Target, FABP1 from Parachela (possibly a single domain of the protein): MERKTASHNWSGVYKHESDDNLEAYERARAQQLTEEQLKVILDQHPVVEIRQDGDNFYMKTTLNFRPVQELKFTLGHEWFTTTPDGRKISNVFLVDGNRLIQRQTDEQENFIEYIREFKNDKMYLELRRGPVVARRCFKKVPGL

Starting design, a 112-residue nanobody: EVQLVESGGGLVQAGGSLRLSCVASGINFNSAWSAWYRQPPGNERDWVATILRGSTQYADSVKGRFTVSRDNAKNTLYLQMNSLEPEDTATYYCWDDVLEIWGQGTLVTVSS

This is the structural model for those sequences.
């Protein structure tokens, strides 16, 4: 059952540990990848920092000690972005048990989800493109 | 090491011009969408311009004033900004679609 309020606190620093099926996902997502580009993607080991205060989140992704993505969001609160091809996308984060769900919805009500599942000291990021599903495993840094 | 680095921001008078650059390392721009976004103070990040396989698109607010281009030999994305207005004041970010990442941004301040 998807919810707009958190029942867990997932604050922490999560370091990339391993991937499952990431190559197949990246080939499905980004058409015309060169083998060199794919190798760069597969060799990435991002660090994800989550700071959570109730339903309010700050999420920062870092590569080689440099921030490459930062998000501030509140569960259930919708915001709009424009894709590079000019399409308007609605964004929202929701919670379902130990899963943080990022949903992006287009104007035709089609959507994509990025699902983060928190289990023990790990976070699993599910990436889906049609029938292709990949998972990225991140390990929480103790005491952070 | 993968990195996007924006530069060329600064303080400029209304009506002036600036050229922003975004240099990529560890990945090539030539295979995917490259875009500029901007975040005005206290506001959400807005799309500005996109280049894809030689085709360009622009937000209505910048059409005719801004030009996006790419130099593949230098692995650099450019934004030529002309006829700047105070409303163009923002931090400008480049976006790489292959890695789905942002650069660190470069601040543009347009004074009246």
């Amino acid at each position: 059952m998807e919810r707009k309020t958190a029942s867990h606190n997932w604050s922490g620093v999560y370091k990339h540990e391993s991937d499952d099926n990431l190559e197949a996902y990246e080939r499905a997502r980004a058409q015309q990848l060169t083998e060199e580009q794919l190798k760069v993607i597969l060799d990435q080991h991002p660090v994800v920092e989550i700071r959570q205060d109730g339903d309010n989140f700050y999420m920062k992704t870092t590569l080689n000690f440099r921030p490459v993505q930062e998000l501030k969001f509140t569960l259930g609160h919708e915001w709009f972005t424009t894709t590079p091809d000019g399409r308007k996308i609605s964004n929202v984060f929701l919670v379902d048990g130990n899963r943080l769900i990022q949903r992006q919805t287009d104007e035709q009500e089609n959507f994509i989800e990025y699902i983060r599942e928190f289990k023990n000291d790990k976070m699993y990021l599910e990436l889906r493109r049609g029938p292709v599903v990949a998972r990225r495993c991140f390990k929480k840094v103790p005491g952070l | 090491e993968v990195q996007l680095v924006e530069s060329g921001g600064g303080l400029v008078q209304a009506g002036g011009s600036l050229r922003l650059s975004c240099v990529a390392s560890g990945i090539n721009f030539n295979s995917a969408w490259s875009a500029w976004y901007r975040q005005p103070p206290g506001n959400e990040r807005d799309w500005v311009a996109t280049i894809l396989r030689g085709s360009t698109q622009y937000a209505d607010s910048v059409k005719g004033r801004f030009t996006v281009s790419r130099d593949n030999a230098k692995n650099t994305l450019y934004l030529q900004m002309n006829s700047l207005e105070p409303e163009d004041t923002a931090t400008y970010y480049c976006w790489d679609d292959v890695l789905e990442i942002w650069g660190q941004g470069t601040l543009v301040t347009v004074s009246s």

The site combined helical target residues (Arg29, Gln37, Ile41), a strand carrying Arg66 to Gln69, and a strand and loop spanning Thr82 to Asp85. The starting nanobody met the helices through CDR1 and CDR3, the first strand through Ile101 and its framework, and the Pro84 region through Trp33, Tyr37, Trp47 and Thr50. Numbering is sequential along each chain, without an antibody scheme. All structures and binding outcomes here were predicted computationally; none was measured.

## Round 1

Incorporating Thr50 to Lys and Arg53 to Tyr in CDR2 was predicted to reduce affinity sharply. Thr50 had packed against target Pro84 and hydrogen-bonded to its backbone, whereas Arg53 only grazed target Gln32. The variant could not be placed reliably. A long, charged lysine may have fitted poorly beside the proline.

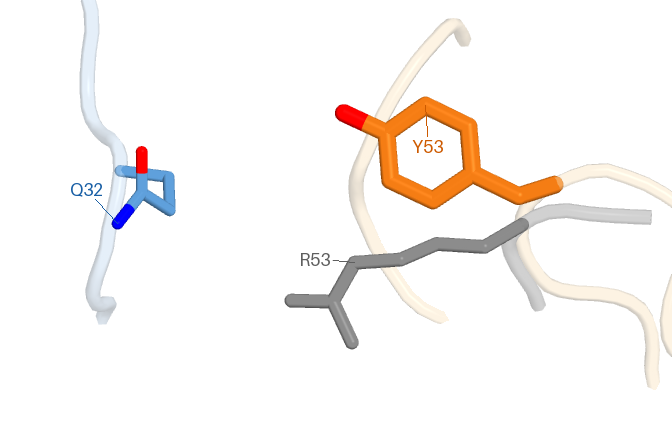
Arg53 to Tyr near target Gln32, overlaid on the parent pose, with the old side chain gray, the new one orange and target residues blue. Only one of the repeated predictions is pictured each time, with dashes for its possible hydrogen bonds; the description keeps to bonds found in a majority of the models.

## Round 2

Applied to the parent sequence, Glu100 to Tyr and Ile101 to Tyr strongly disfavored predicted binding. These CDR3 residues had rested against target Arg29 and Val68, respectively. No dependable pose emerged, perhaps because two adjacent rings were too bulky.

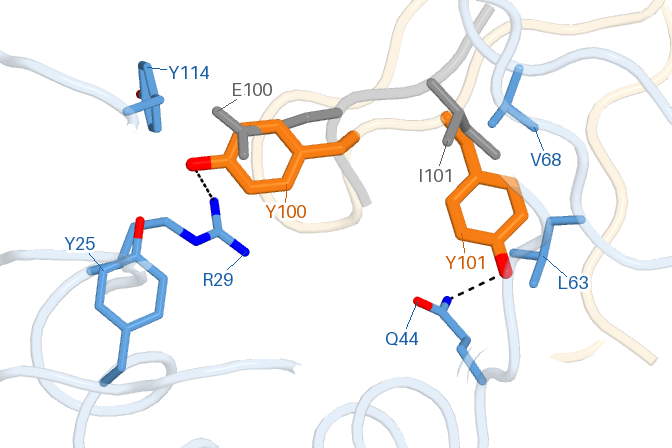
Glu100 to Tyr and Ile101 to Tyr, with target Arg29, Val68 and nearby residues.

## Round 3

Ile27 to Arg with Ile101 to Tyr was highly unfavorable for predicted binding. The isoleucines had contacted target Gln37 (from CDR1) and Val68 (from CDR3). Both gave way to larger, more polar side chains, and either change could have caused the uncertain placement that followed.

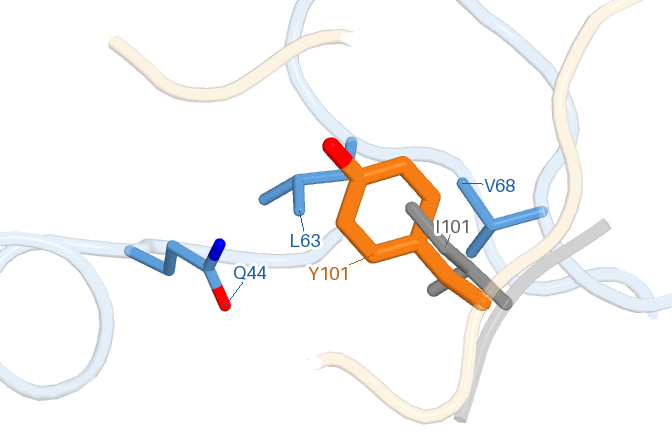
Ile101 to Tyr beside target Gln44, Leu63 and Val68.

## Round 4

Incorporating Thr50 to Asn and Arg53 to Tyr greatly lowered predicted affinity, leaving the pose unresolved. Asparagine can donate a hydrogen bond but lacks threonine's methyl group, so it may have packed less well on target Pro84. Tyr53, shared with round 1, was an equally possible cause.

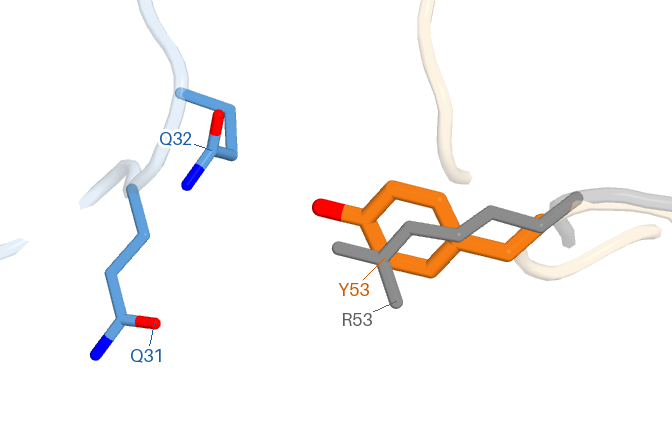
Arg53 to Tyr near target Gln31 and Gln32, overlaid on the parent pose.

## Round 5

Applied to the parent sequence, Trp95 to Thr, Val98 to Ile and Leu99 to Gln heavily disfavored modelled binding. Trp95 had only brushed target Pro84, but Val98 and Leu99 both packed on target Ile41. No credible complex resulted. Polar glutamine plausibly weakened that hydrophobic contact, and removing tryptophan may have unsettled CDR3.

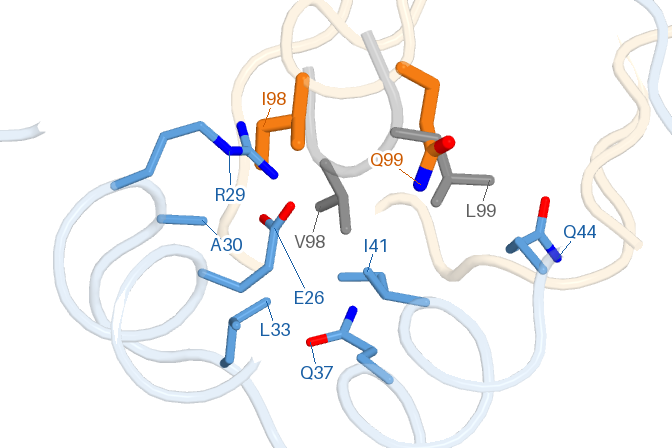
Val98 to Ile and Leu99 to Gln, overlaid on the parent pose near target Arg29, Gln37 and Ile41.

## Round 6

Ser55 to Ile with Val98 to Ile was very unfavorable for predicted binding. Ser55, in CDR2, had no persistent target contact, while Val98 packed on target Ile41 and hydrogen-bonded through its backbone to Arg29. These contacts did not explain why the variant lacked a reliable pose.

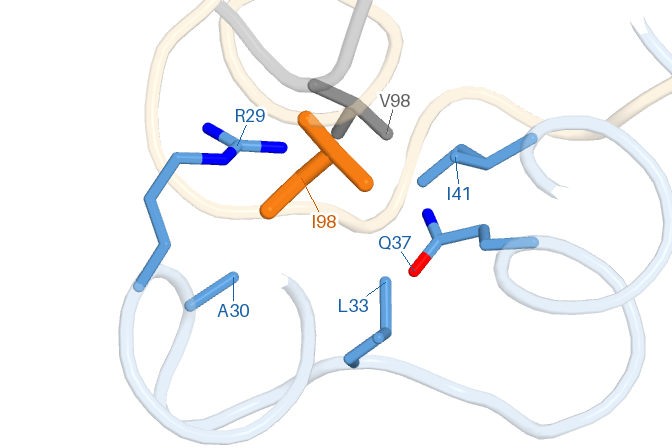
Val98 to Ile among target Arg29, Leu33, Gln37 and Ile41.

## Round 7

Incorporating Val98 to Ile and Glu100 to Gln was predicted to boost affinity, and this variant became the parent sequence. Ile98 kept the backbone hydrogen bond to target Arg29, but packed on Leu33 and Gln37 instead of Ile41. Gln100 still lay against Arg29, so that contact needed no negative charge. The longer Ile98 may have filled the helical surface better, although its presence in rounds 5 and 6 showed that the accompanying mutations mattered.

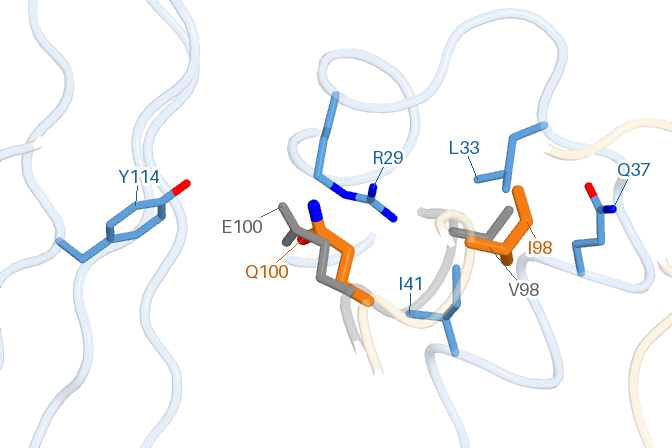
Val98 to Ile and Glu100 to Gln, with target Arg29, Leu33, Gln37 and Ile41.

## Round 8

Applied to the new parent sequence, Ile98 to Leu and Leu99 to His strongly disfavored computed binding, and no trustworthy pose remained. Leucine shifted the branch point of a side chain that had fitted against target Leu33 and Gln37. Histidine brought polarity to the position facing Ile41. Either could have loosened the packing.

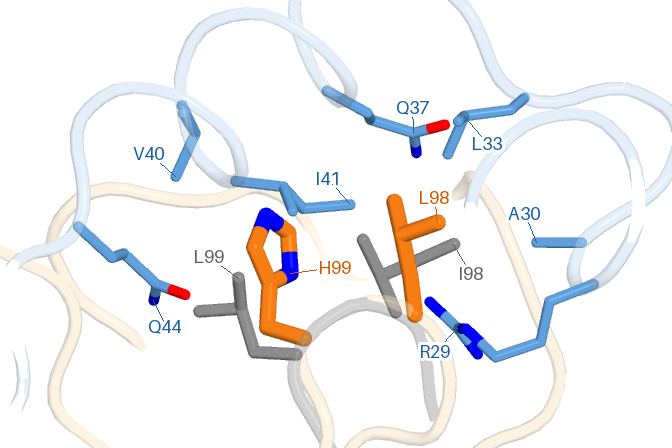
Ile98 to Leu and Leu99 to His, overlaid on the parent pose near target Leu33, Gln37 and Ile41.

## Round 9

Thr50 to Val with Asp97 to Glu was highly unfavorable for predicted binding and gave no settled placement. Valine resembles threonine in shape but lacks the hydroxyl needed to hydrogen-bond with the backbone of target Pro84. Asp97 had engaged target Arg29 through its own backbone, so any effect of glutamate may have been indirect.

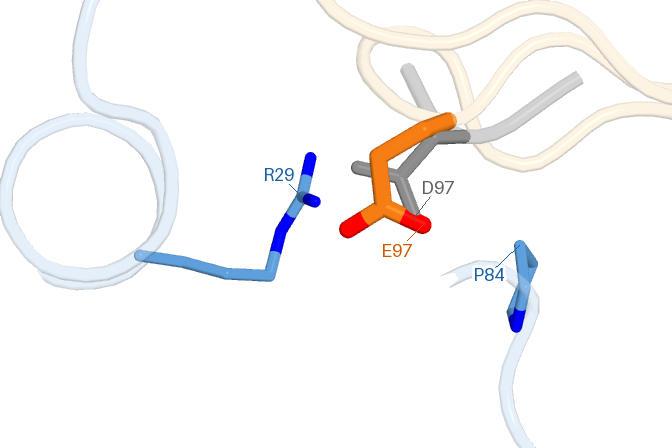
Asp97 to Glu with target Arg29 and Pro84.

## Round 10

Incorporating Ser31 to Tyr, Asp97 to Pro and Ile101 to Met reduced predicted affinity. Tyr31 lost serine's marginal contact with target Gln37, while Pro97 preserved the backbone bond to Arg29. Met101 no longer packed on target Val68, and neighboring binder Trp102 lost both its backbone hydrogen bond to Val68 and its contact with Gln69. This release of the strand probably outweighed new packing of binder Ile27 on Glu36 and binder Tyr37 on Pro84.

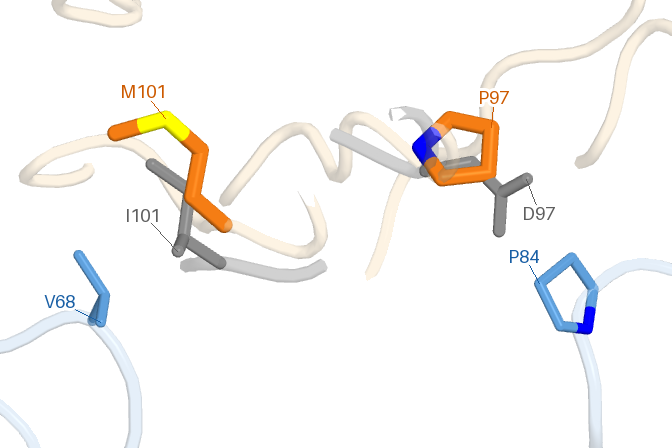
Asp97 to Pro and Ile101 to Met, with target Val68 and Pro84.

## Round 11

Applied to the parent sequence, Gly26 to Trp, Gln100 to Tyr and Ile101 to Phe markedly disfavored predicted binding. Three aromatic rings replaced a glycine skimming target Val40 and the side chains resting on Arg29 and Val68. As in round 2, crowding might explain the absence of a convincing pose.

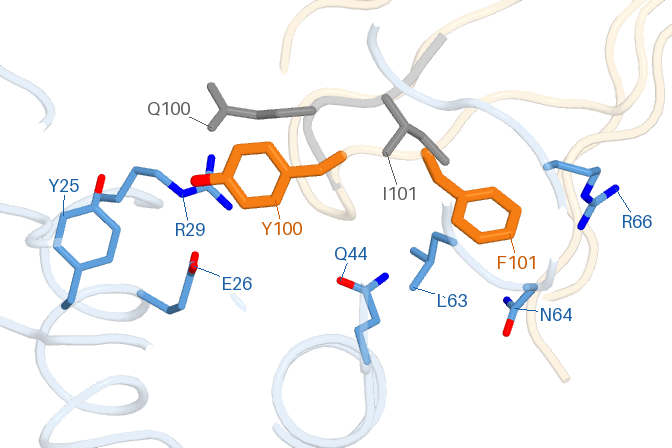
Gln100 to Tyr and Ile101 to Phe, with target Arg29, Gln44, Leu63 and nearby residues.

## Round 12

The combination of Ser34 to Asn, Leu52 to Lys and Leu99 to Phe was favorable for predicted binding, and all three were carried forward. Binder positions 34 and 52 made no lasting target contact before or after. Leu99 had packed on target Ile41 alone, whereas Phe99 covered Gln37, Val40 and Ile41. This broader hydrophobic coverage was the likeliest source of the gain, although it was not tested separately.

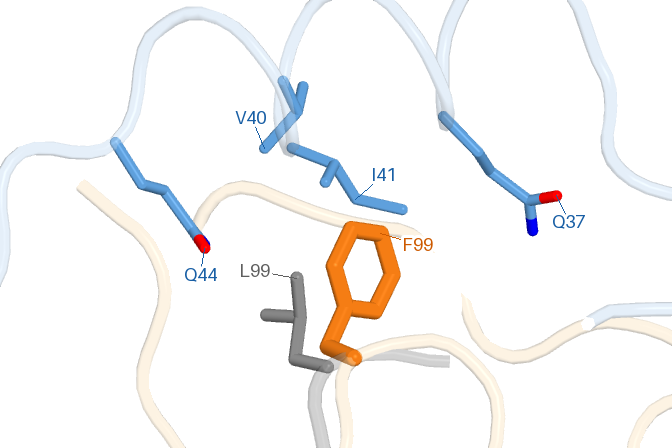
Leu99 to Phe with target Gln37, Val40, Ile41 and Gln44.

## Round 13

Incorporating Asn28 to Thr, Ser31 to Asn and Arg53 to Gly raised predicted affinity, giving a new parent sequence. Binder positions 28 and 31 remained at the fringe of target Gln37 and Gln32, respectively. Gly53 gave up the hydrogen bond that Arg53 had by then formed with Gln32. That bond was evidently dispensable, but the contacts did not account for the improvement.

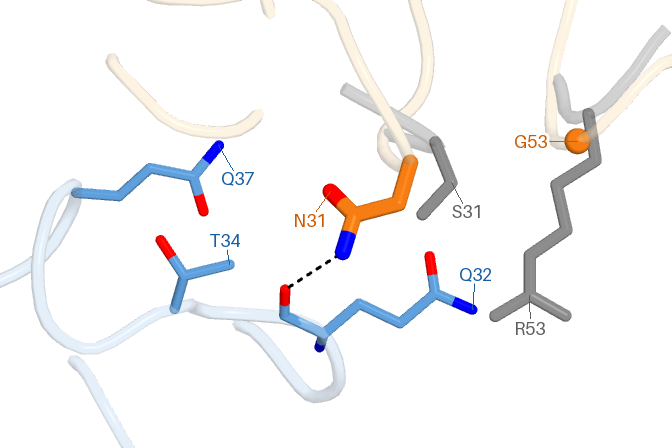
Ser31 to Asn and Arg53 to Gly, with target Gln32, Thr34 and Gln37.

## Round 14

Applied to the parent sequence, Asp97 to Ala, Gln100 to Tyr and Ile101 to Phe strongly disfavored modelled binding. Ala97 retained the backbone bond to target Arg29, Tyr100 added a hydrogen bond to it, and binder Trp95 gained packing on Pro84. However, Phe101 left Val68 for Gln44 and Leu63. Binder Gln3 also lost its hydrogen bond to Arg66, Trp47 its packing on Pro84, and Ile98 its contact with Gln37. The rings may have won local contacts by disturbing the wider fit.

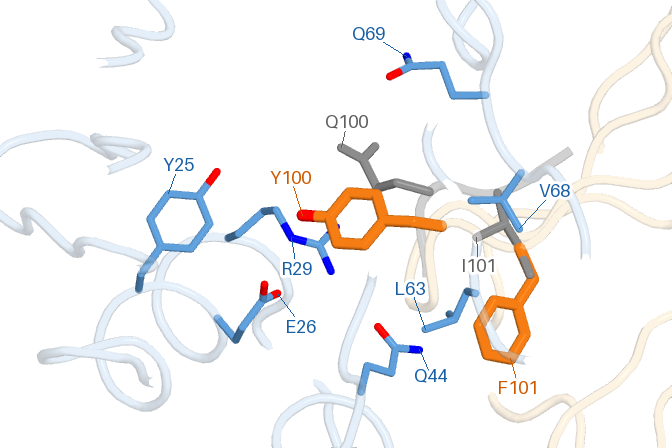
Gln100 to Tyr and Ile101 to Phe, with target Arg29, Gln44, Leu63 and Val68.

## Round 15

The combination of Asn31 to Asp, Ala35 to Pro and Gln57 to Asn was unfavorable for predicted binding. Asp31 still only grazed target Gln32, and Asn57 brushed Asp85 alone, where glutamine had also reached Pro84. Pro35 packed on target Pro84 more closely than alanine had, but binder Trp47 lost that contact, suggesting an unprofitable exchange.

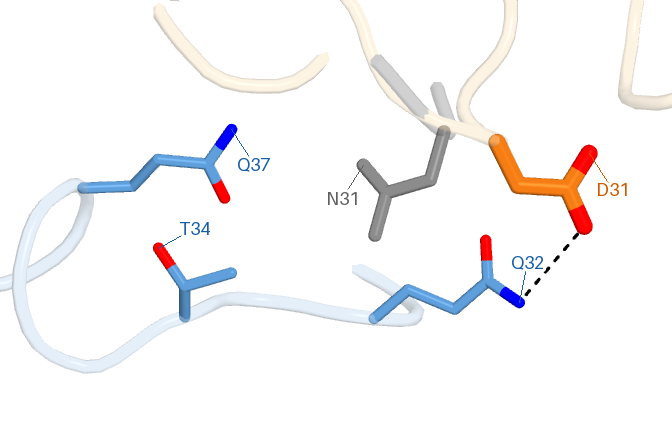
Asn31 to Asp with target Gln32, Thr34 and Gln37.

## Final design

The best design came from round 13 and combined the mutations of rounds 7, 12 and 13. Its predicted binding was far better than that of the starting nanobody, with moderate confidence in the interface.

Final sequence: EVQLVESGGGLVQAGGSLRLSCVASGITFNNAWNAWYRQPPGNERDWVATIKGGSTQYADSVKGRFTVSRDNAKNTLYLQMNSLEPEDTATYYCWDDIFQIWGQGTLVTVSS

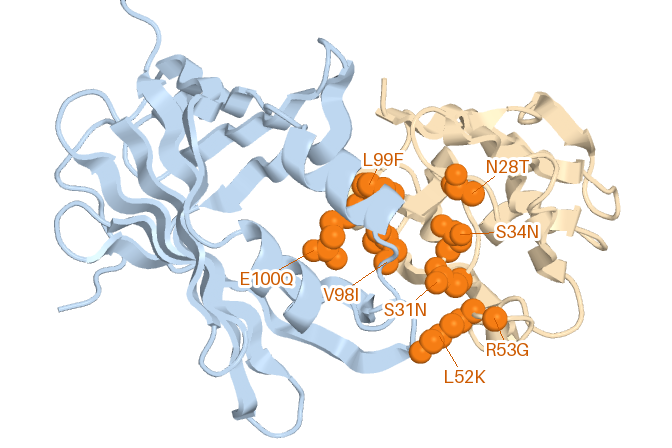
The final complex, with the target pale blue, the binder pale orange and side chains that differ from the start as orange spheres.

On the target's helices, the predictions favored hydrophobic CDR3 side chains: Ile98 against Leu33 and Gln37, and Phe99 across Gln37, Val40 and Ile41. Target Arg29 took backbone hydrogen bonds from binder positions 97 and 98 and accepted neutral Gln100 alongside. At the strand, the favored arrangement kept compact, branched Ile101 on target Val68, the Trp102 backbone bonded to that residue, and binder Glu1 and Gln3 engaging Arg66 by a salt bridge and a hydrogen bond. Around target Pro84, it kept the small hydroxyl side chain of Thr50 and aromatic Trp33 and Trp47, with Tyr37 bonded to the backbone of target Thr82.

The predictions argued against polar residues at binder position 99, aromatic rings at 100 and 101, and replacing Thr50 or Asp97. Because every round combined mutations, these single-position preferences remained inferences.